Q: The target is the CRISPR system Cms protein Csm2, from Eubacteriales.

Target sequence: MKKAGLIKDEAPKPAAAPAPRAPAAAPPQQALPVLGDDYVDQAEQVIRDFSQEKNFRFFTTSKIRNILSMVSDLYSQVTLNNTGTLTADMQDSLRSMRVRLVYECGRERAVNDFVQRAQLLPYLQGIGNDRQKFLRFARYMEALVAYHRYHGGKD

Starting minibinder: ESARELYRRLARMRDRFEEEGSVSEEDKREYERLYDEFLRALRDEDDDDDDDEEERDLKLIFLFFDDFHDAFFQ

A model of the two together, with the target as the first chain:
């Protein structure tokens, strides 16, 4: 049983909530995952694990670079903003980034597999307006790219 | 030491610096030295394959460390 991350809480499907014990809505346990201080090691493990799967060879450096580029544009803006919260424009950018990421997942199976293994969508959803959570997410993506290159990501 | 290990050290130093809010001049020099070593290790580990792709990967990673440096060490 995997924590396909979305299992217990697939929460995302409010419409299909077939009796999810839900009500407790004790979001506590379902919670969106949070990147811990060991996110660099986690990123390495994600890539190492993904490298054992069939679709890894189709997840090329250009594809993971495309994803990192989405993040790096906002990262530059956020680092220049010294407040602890993201501006409304930055939150709009996060929403756009999430849409773009979902679009890429629908376009390519290897991207979808990677995004699910790395849990990018739940982590991204959990940022809200929290500057530090966004910085951690962006740095997690950076680490994923670094280890993808190291573990023989292909074109 | 491999590029993988150098990256891990750099990322942990960056996280520590942000958590503490300040760094000594000695720590800053060590960070910069390790960063240069990391870039060289990435370049050396590629045989003589496509430099264009390698340069793009390095540029993206460099932007993250460069942005951190500009924002934190002003």
């Amino acid at each position: 049983m995997k924590k396909a991350g979305l299992i217990k809480d697939e929460a995302p499907k409010p419409a299909a909530a077939p009796a999810p014990r839900a009500p407790a809505a004790a979001p506590p346990q379902q919670a969106l995952p949070v990147l811990g201080d060991d996110y660099v090691d986690q990123a390495e493990q994600v890539i190492r694990d993904f490298s054992q799967e069939k679709n890894f060879r189709f997840f090329t450096t250009s594809k993971i670079r495309n994803i990192l580029s989405m993040v790096s544009d906002l990262y530059s803006q956020v680092t220049l903003n010294n407040t602890g919260t993201l501006t409304a424009d930055m939150q709009d950018s996060l929403r756009s980034m999430r849409v773009r990421l979902v679009y890429e997942c629908g376009r390519e199976r290897a991207v979808n597999d990677f995004v699910q293994r790395a849990q990018l969508l739940p982590y991204l959803q959990g940022i809200g307006n929290d500057r530090q959570k966004f910085l951690r997410f962006a740095r997690y993506m950076e680490a994923l790219v670094a280890y993808h290159r190291y573990h023989g990501g292909k074109d | 030491e491999s590029a993988r290990e150098l990256y891990r050290r750099l990322a942990r130093m960056r996280d520590r610096f942000e958590e503490e809010g300040s760094v000594s001049e000695e720590d800053k020099r060590e960070y910069e030295r390790l960063y240069d070593e990391f870039l060289r290790a990435l370049r050396d580990e590629d045989d003589d394959d496509d430099d264009d792709e390698e340069e793009r990967d390095l540029k993206l990673i460099f932007l993250f460390f460069d942005d951190f440096h500009d924002a934190f060490f002003q």

A: All structures and effects on binding here are computed estimates that no experiment has tested.

Q: The first round gives the binder glycine in place of Arg12 and tyrosine in place of Phe68. Arg12, on the first helix, forms a salt bridge with the target's Asp41, while Phe68, on the third, grazes its Tyr75 and Arg139. What happens?

A: The variant comes out far behind in the prediction, with no reliable binding pose. Glycine removes the salt bridge and may loosen the helix, though either mutation could be responsible.

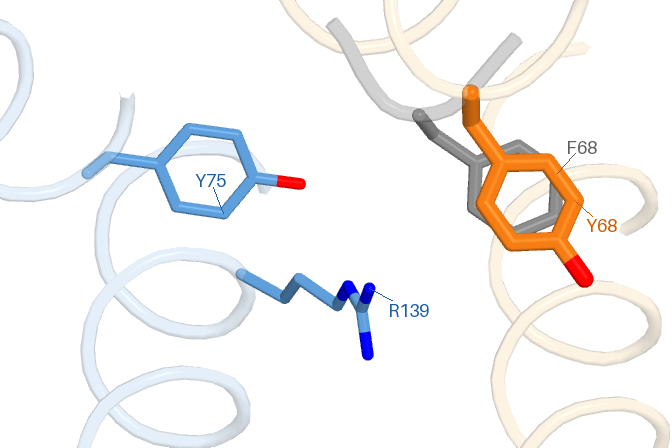
Tyrosine in place of Phe68 is shown near Tyr75 and Arg139, with the old side chain gray, the new one orange and target residues blue. Only one of the repeated predictions is pictured each time, with dashes for its possible hydrogen bonds; a bond that most other predictions lack is treated as absent in the text.

Q: What about threonine in place of Asp57 and tyrosine in place of Phe64, both on the third helix? Asp57 pairs with the target's Arg65 and Arg149, and Phe64 rests against its Leu68, Ser72, Tyr75, Ala138 and Glu142.

A: This also falls far behind in the prediction, and its placement is uncertain. Threonine gives up the charge pairing, and tyrosine's hydroxyl may fit poorly in a partly nonpolar pocket.

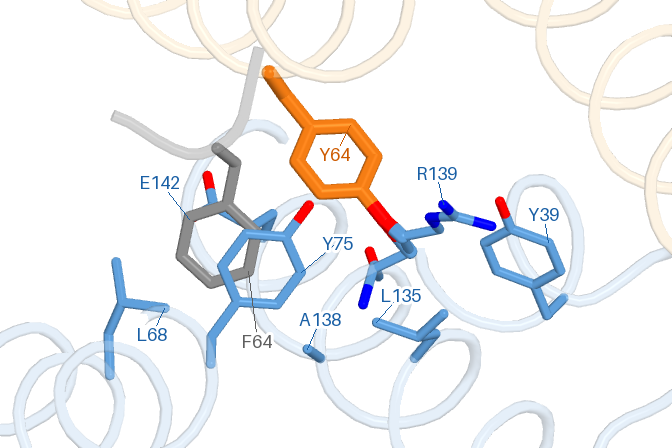
Tyrosine in place of Phe64 is shown with target Leu68, Tyr75, Ala138 and Glu142.

Q: Next come glutamine in place of Leu63, which has no stable target contact, and valine in place of Asp67, which touches the target's Tyr75 and hydrogen-bonds to its Ser76.

A: The pair comes out ahead in the prediction and becomes the working design. Gln63 hydrogen-bonds to the target's Ser72, while Val67 lies against Tyr75, Ser76 and Thr79. That uncharged patch probably suits valine better than a carboxylate, but the new hydrogen bond may matter too.

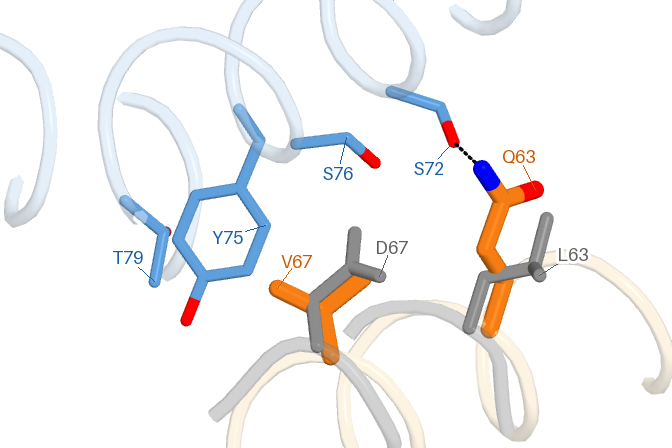
Valine in place of Asp67 and glutamine in place of Leu63 appear beside target Ser72, Tyr75, Ser76 and Thr79.

Q: Suppose that design takes proline in place of Leu58, which leans on the target's Arg149, and arginine in place of Val67, on the patch just described?

A: The prediction puts it far behind. The binder shifts, and although Arg67 hydrogen-bonds to the target's Ser72 and Ser76, Pro58 loses touch with Arg149. Proline probably distorts the third helix.

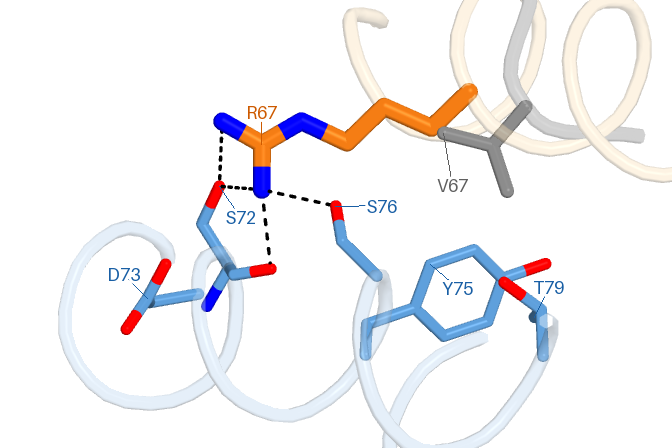
Arginine in place of Val67 is shown with target Ser72, Tyr75, Ser76 and Thr79.

Q: Another round has isoleucine in place of Glu18, histidine in place of both Glu53 and Phe64, and lysine in place of Leu60. On the target, Glu18 pairs with Arg139, Glu53 hydrogen-bonds along Thr60 to Ser62, Leu60 touches Leu68 and Glu142, and Phe64 fills its pocket.

A: No dependable pose emerges, and it lands far behind in the prediction. Losing acidic contacts while making nonpolar positions polar could hurt in several places.

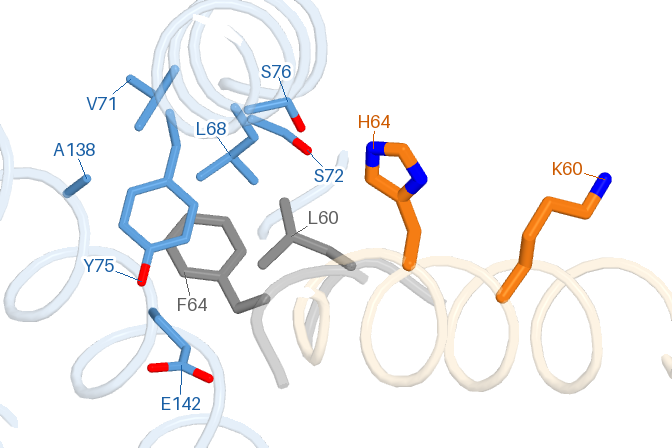
Histidine in place of Phe64 and lysine in place of Leu60 are overlaid on the earlier pose near target Leu68, Tyr75 and Glu142.

Q: How about valine in place of Ala3, tyrosine in place of Arg14, leucine in place of Phe38 and threonine in place of Glu53? Ala3 and the second helix's Phe38 touch the target's Tyr150, Arg14 pairs with its Glu142, and Glu53 bonds around its Thr61.

A: They come out far behind in the prediction, without a trustworthy pose. Tyrosine cannot keep the salt bridge, and threonine may be too short for glutamate's hydrogen bonds.

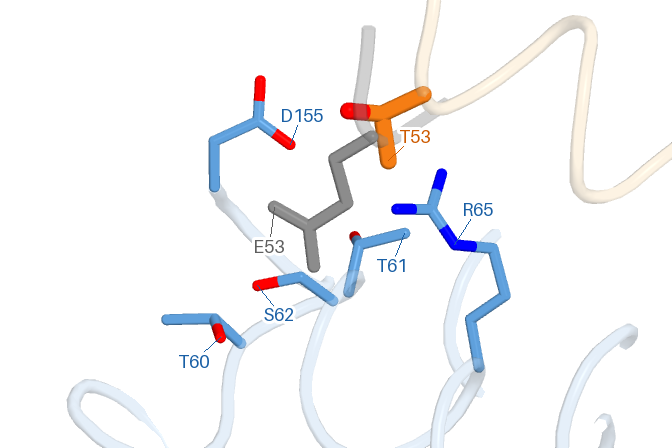
Threonine in place of Glu53 is shown by target Thr60, Thr61 and Ser62.

Q: Now take phenylalanine in place of Arg12, threonine in place of Ile61, tyrosine in place of Phe64 and arginine in place of Val67. Their target partners include Asp41 for Arg12, Ala146 for Ile61, and Tyr75 for the other two.

A: This one comes out behind in the prediction. Phe12 makes no lasting contact and Thr61 only brushes the target, while Tyr64 occupies the pocket and Arg67 hydrogen-bonds to the target's Ser76. So the pocket can hold tyrosine, and the cost may lie partly in the lost salt bridge and thinner packing.

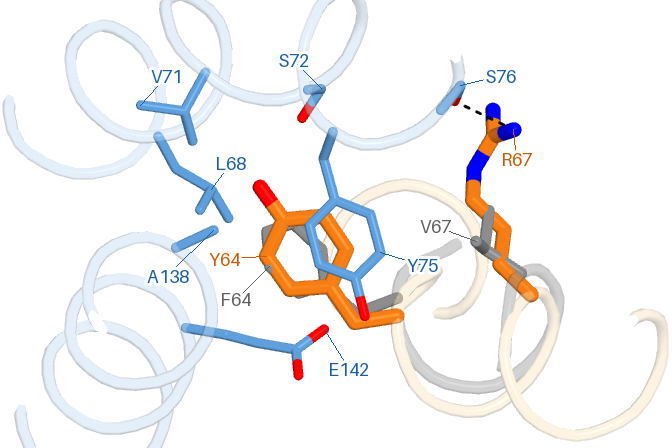
Tyrosine in place of Phe64 and arginine in place of Val67 appear with target Leu68, Tyr75, Ser76 and Glu142.

Q: And alanine in place of Arg14, isoleucine in place of Glu54, glutamate in place of Leu58 and asparagine in place of Phe64? Arg14 pairs with the target's Glu142, Glu54 and Leu58 meet its Arg149, and Phe64 sits in the pocket.

A: The prediction leaves this far behind, with no settled pose. Small, polar asparagine probably underfills the pocket, though the other mutations may contribute.

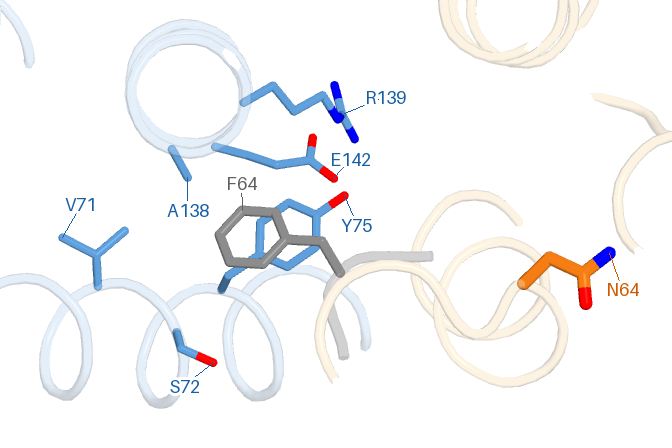
Asparagine in place of Phe64 is overlaid on the earlier pose among target Ser72, Tyr75, Ala138 and Glu142.

Q: What of leucine in place of Asp15, which hydrogen-bonds to the target's Tyr39, with methionine in place of the pocket residue Phe64?

A: Again the variant is far behind in the prediction and cannot be placed reliably. Leucine cannot make that bond, and flexible methionine may be a poor substitute for a flat ring.

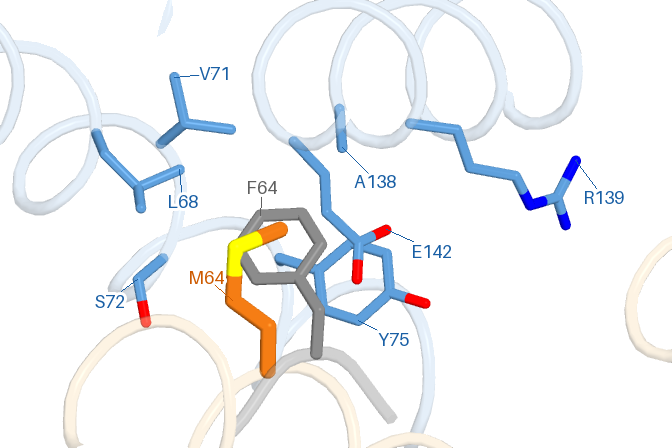
Methionine in place of Phe64 is shown among target Leu68, Tyr75, Ala138 and Glu142.

Q: On the first helix, consider tyrosine in place of Arg4 and valine in place of Asp15. Arg4 lies against the target's Tyr147 and Tyr150, near its like-charged Arg48, and Asp15 bonds to its Tyr39.

A: They finish far behind in the prediction, with the pose in doubt. Both variants lacking Asp15 fare badly, hinting that its hydrogen bond matters, although neither changes it alone.

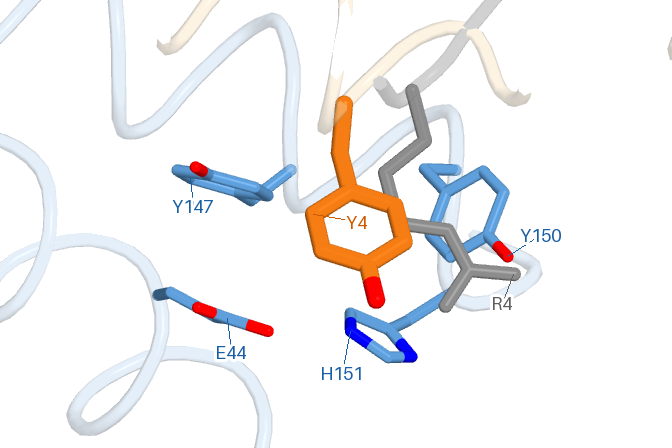
Tyrosine in place of Arg4 appears beside target Glu44, Tyr147 and Tyr150.

Q: Then there is isoleucine in place of Ala11, which skims the target's Val40, and glutamine in place of Arg56, which rests on its Arg65.

A: In the prediction this drops far behind and yields no convincing pose. The old contacts explain little, though isoleucine may be too bulky for alanine's space.

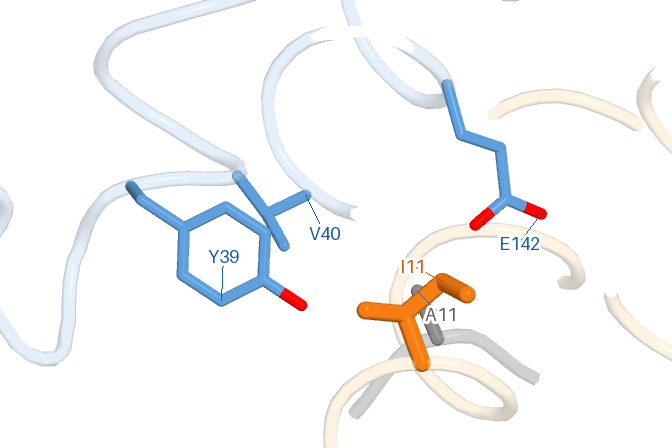
Isoleucine in place of Ala11 is shown near target Tyr39, Val40 and Glu142.

Q: What follows from serine in place of Ala3, glutamate in place of Tyr7, valine in place of Ala11 and proline in place of Leu42? On the target, Ala3 and Leu42 touch Tyr150, Ala11 skims Val40, and Tyr7 spans Glu142 to Tyr150, hydrogen-bonding to Glu142 and the Ala143 backbone.

A: The result is far behind in the prediction, with no clear placement. Glutamate may be repelled by the target's Glu142, and proline may disrupt the binder's second helix.

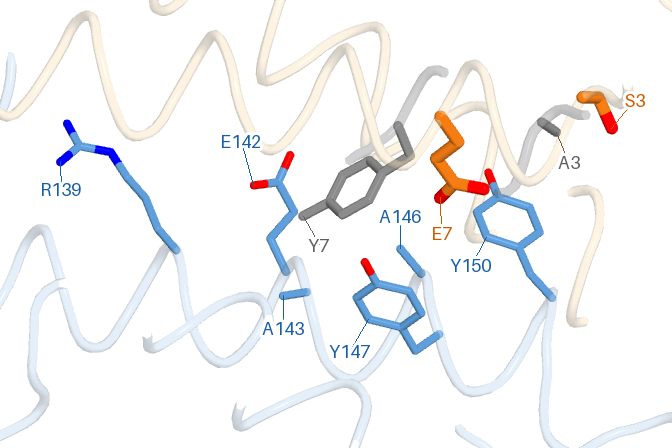
Glutamate in place of Tyr7 and serine in place of Ala3 are overlaid on the earlier pose by target Glu142, Ala143 and Tyr150.

Q: What about leucine in place of Tyr7 and isoleucine in place of Phe64, whose rings both contact the target's Glu142?

A: That comes out far behind in the prediction, again without a reliable pose. Nonpolar character alone seems insufficient: ring shape and tyrosine's hydrogen bonds are both lost.

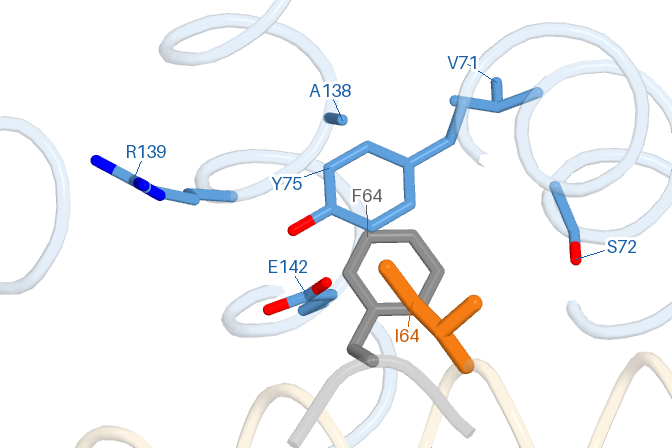
Isoleucine in place of Phe64 appears among target Ser72, Tyr75, Ala138 and Glu142.

Q: Next is glutamate in place of Arg4, which touches the target's Tyr147 and Tyr150 near Arg48, and serine in place of Glu54, which pairs with its Arg149.

A: These come out far ahead in the prediction and join the working design. Glu4 still touches both tyrosines and hydrogen-bonds to Tyr147, while Ser54 makes no stable contact. Relief of repulsion from the target's Arg48 may help, although Glu4 now sits near its like-charged Glu44, and neither mutation is tested alone.

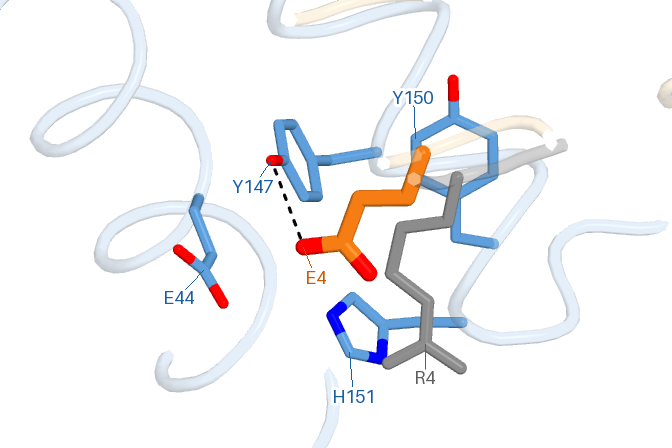
Glutamate in place of Arg4 is shown with target Glu44, Tyr147 and Tyr150.

Q: Onto that go arginine in place of Tyr7, tyrosine in place of Asp46, tryptophan in place of Ile61 and aspartate in place of Phe62. On the target, Tyr7 bonds to Glu142, the loop residue Asp46 pairs with Arg149, Ile61 touches Arg65, and Phe62 covers Glu142, Ala146 and Arg149.

A: The prediction places this far behind and finds no credible pose. Removing aromatic packing while inserting bulky tryptophan probably spoils the fit.

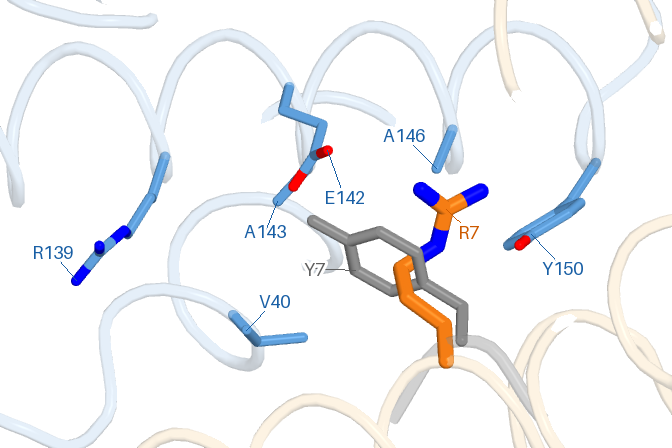
Arginine in place of Tyr7 is overlaid on the earlier pose near target Val40, Glu142, Ala143 and Ala146.

Q: How do lysine in place of Arg56 and isoleucine in place of Asp70 fare, when neither old residue has a steady target contact?

A: They come out far behind in the prediction. Lys56 rests against the target's like-charged Arg65, Ile70 just reaches its Leu80, and the binder's Glu4 loses its hydrogen bond to Tyr147. These contacts do not clearly explain so large a drop.

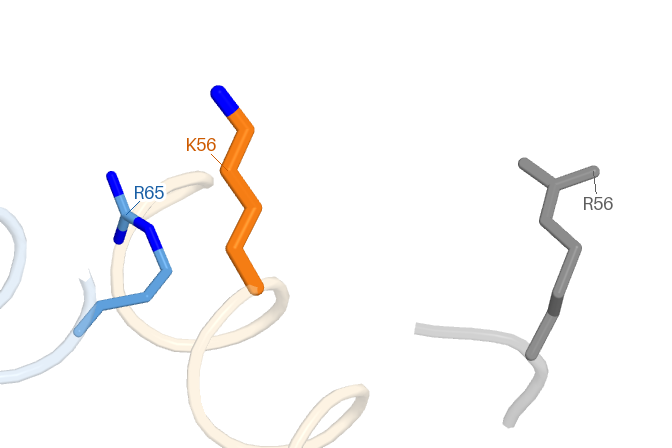
Lysine in place of Arg56 appears beside target Arg65, with the old binder overlaid on the new pose.

Q: And lysine in place of the unengaged Arg56 together with alanine in place of Glu18, the partner of the target's Arg139?

A: This too ends far behind in the prediction. Neither new residue holds a target contact, and the binder's Asp46 loses its link to Arg149. Losing salt bridges to the target's arginines is a plausible cause.

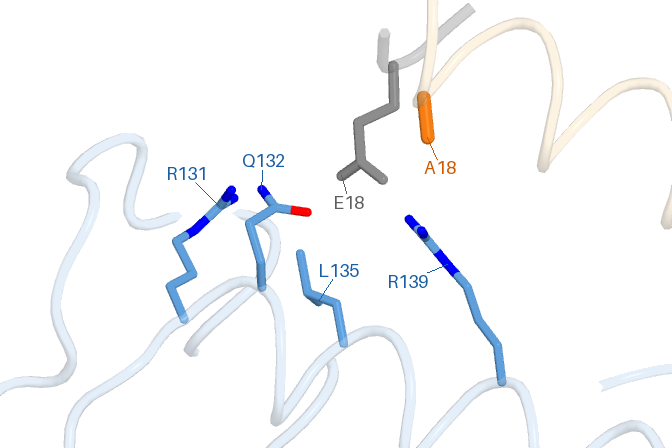
Alanine in place of Glu18 is shown near target Leu135 and Arg139.

Q: What about alanine in place of Asp46, which pairs with the target's Arg149, and valine in place of Leu58, which grazes it?

A: The pair trails far behind in the prediction. Both new residues only skim Arg149, and the binder's Glu53 also loses its salt bridge there. That arginine may be left short of acidic partners.

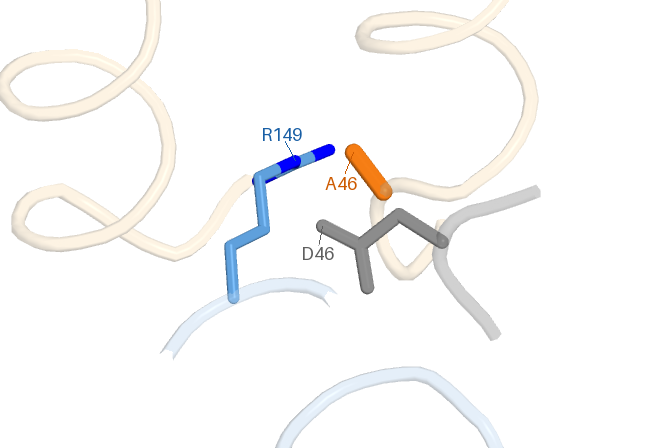
Alanine in place of Asp46 appears beside target Arg149.

Q: Consider leucine in place of Met13, isoleucine in place of Phe17, lysine in place of Arg56 and alanine in place of Asp57. None of the old residues steadily contacts the target in the working design.

A: This set comes out ahead in the prediction and is kept. Lys56 and Ala57 lie against the target's Arg65, and the binder's Arg12 pairs with Asp41, though Glu4 loses its hydrogen bond. Leu13 and Ile17 stay off the interface and may adjust the binder's own packing, while alanine may steady the third helix. Lys56 occurs in both losses and a gain, so its effect is unresolved.

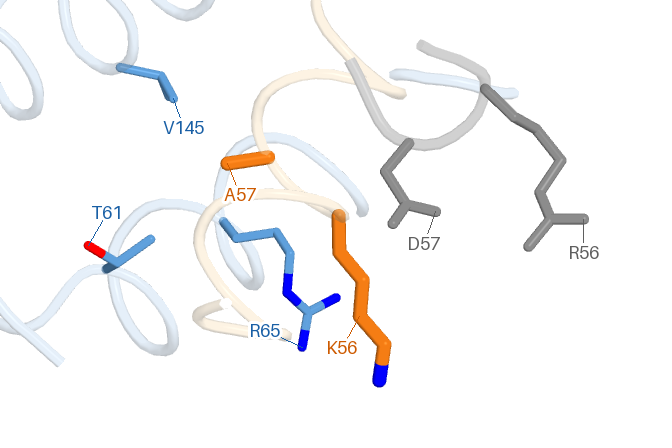
Alanine in place of Asp57 and lysine in place of Arg56 appear near target Thr61 and Arg65, with the old binder overlaid on the new pose.

Q: Which design is best overall?

A: That last one, which comes out far ahead of the start in the prediction and has a confidently modeled interface. It carries Glu4, Leu13, Ile17, Ser54, Lys56, Ala57, Gln63 and Val67.

Final sequence: ESAEELYRRLARLRDRIEEEGSVSEEDKREYERLYDEFLRALRDEDDDDDDDESEKALKLIFQFFDVFHDAFFQ

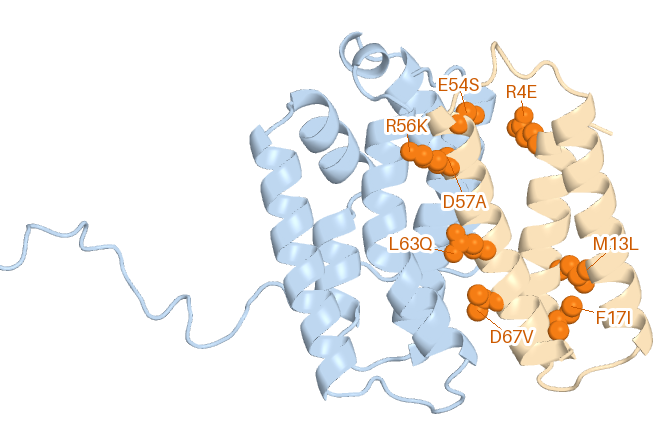
The final complex shows the target in pale blue, the binder in pale orange and side chains that differ from the start as orange spheres.

Q: What does this target want from a binder?

A: The predictions favor aromatic anchors on the first and third helices: Tyr7, hydrogen-bonding to the target's Glu142 and Ala143, and Phe64, in the pocket between its Leu68, Tyr75 and Ala138. Nonpolar Leu60, Ile61 and Val67 extend the packing, with Val67 against the target's Ser76 and Thr79.

Around these they favor matched charges: binder Arg12 with Asp41, Arg14 with Glu142, Asp15 and Glu18 with Arg139, and Glu53 with Arg65. Glutamate appears to suit binder position 4, beside the target's Tyr147 and Tyr150.

They disfavor replacing either anchor, putting proline in the helices, enlarging Ala11, placing arginine at position 67, and removing the acids at 15, 18 or 46. Every round combines mutations, so each preference for a single position remains an inference.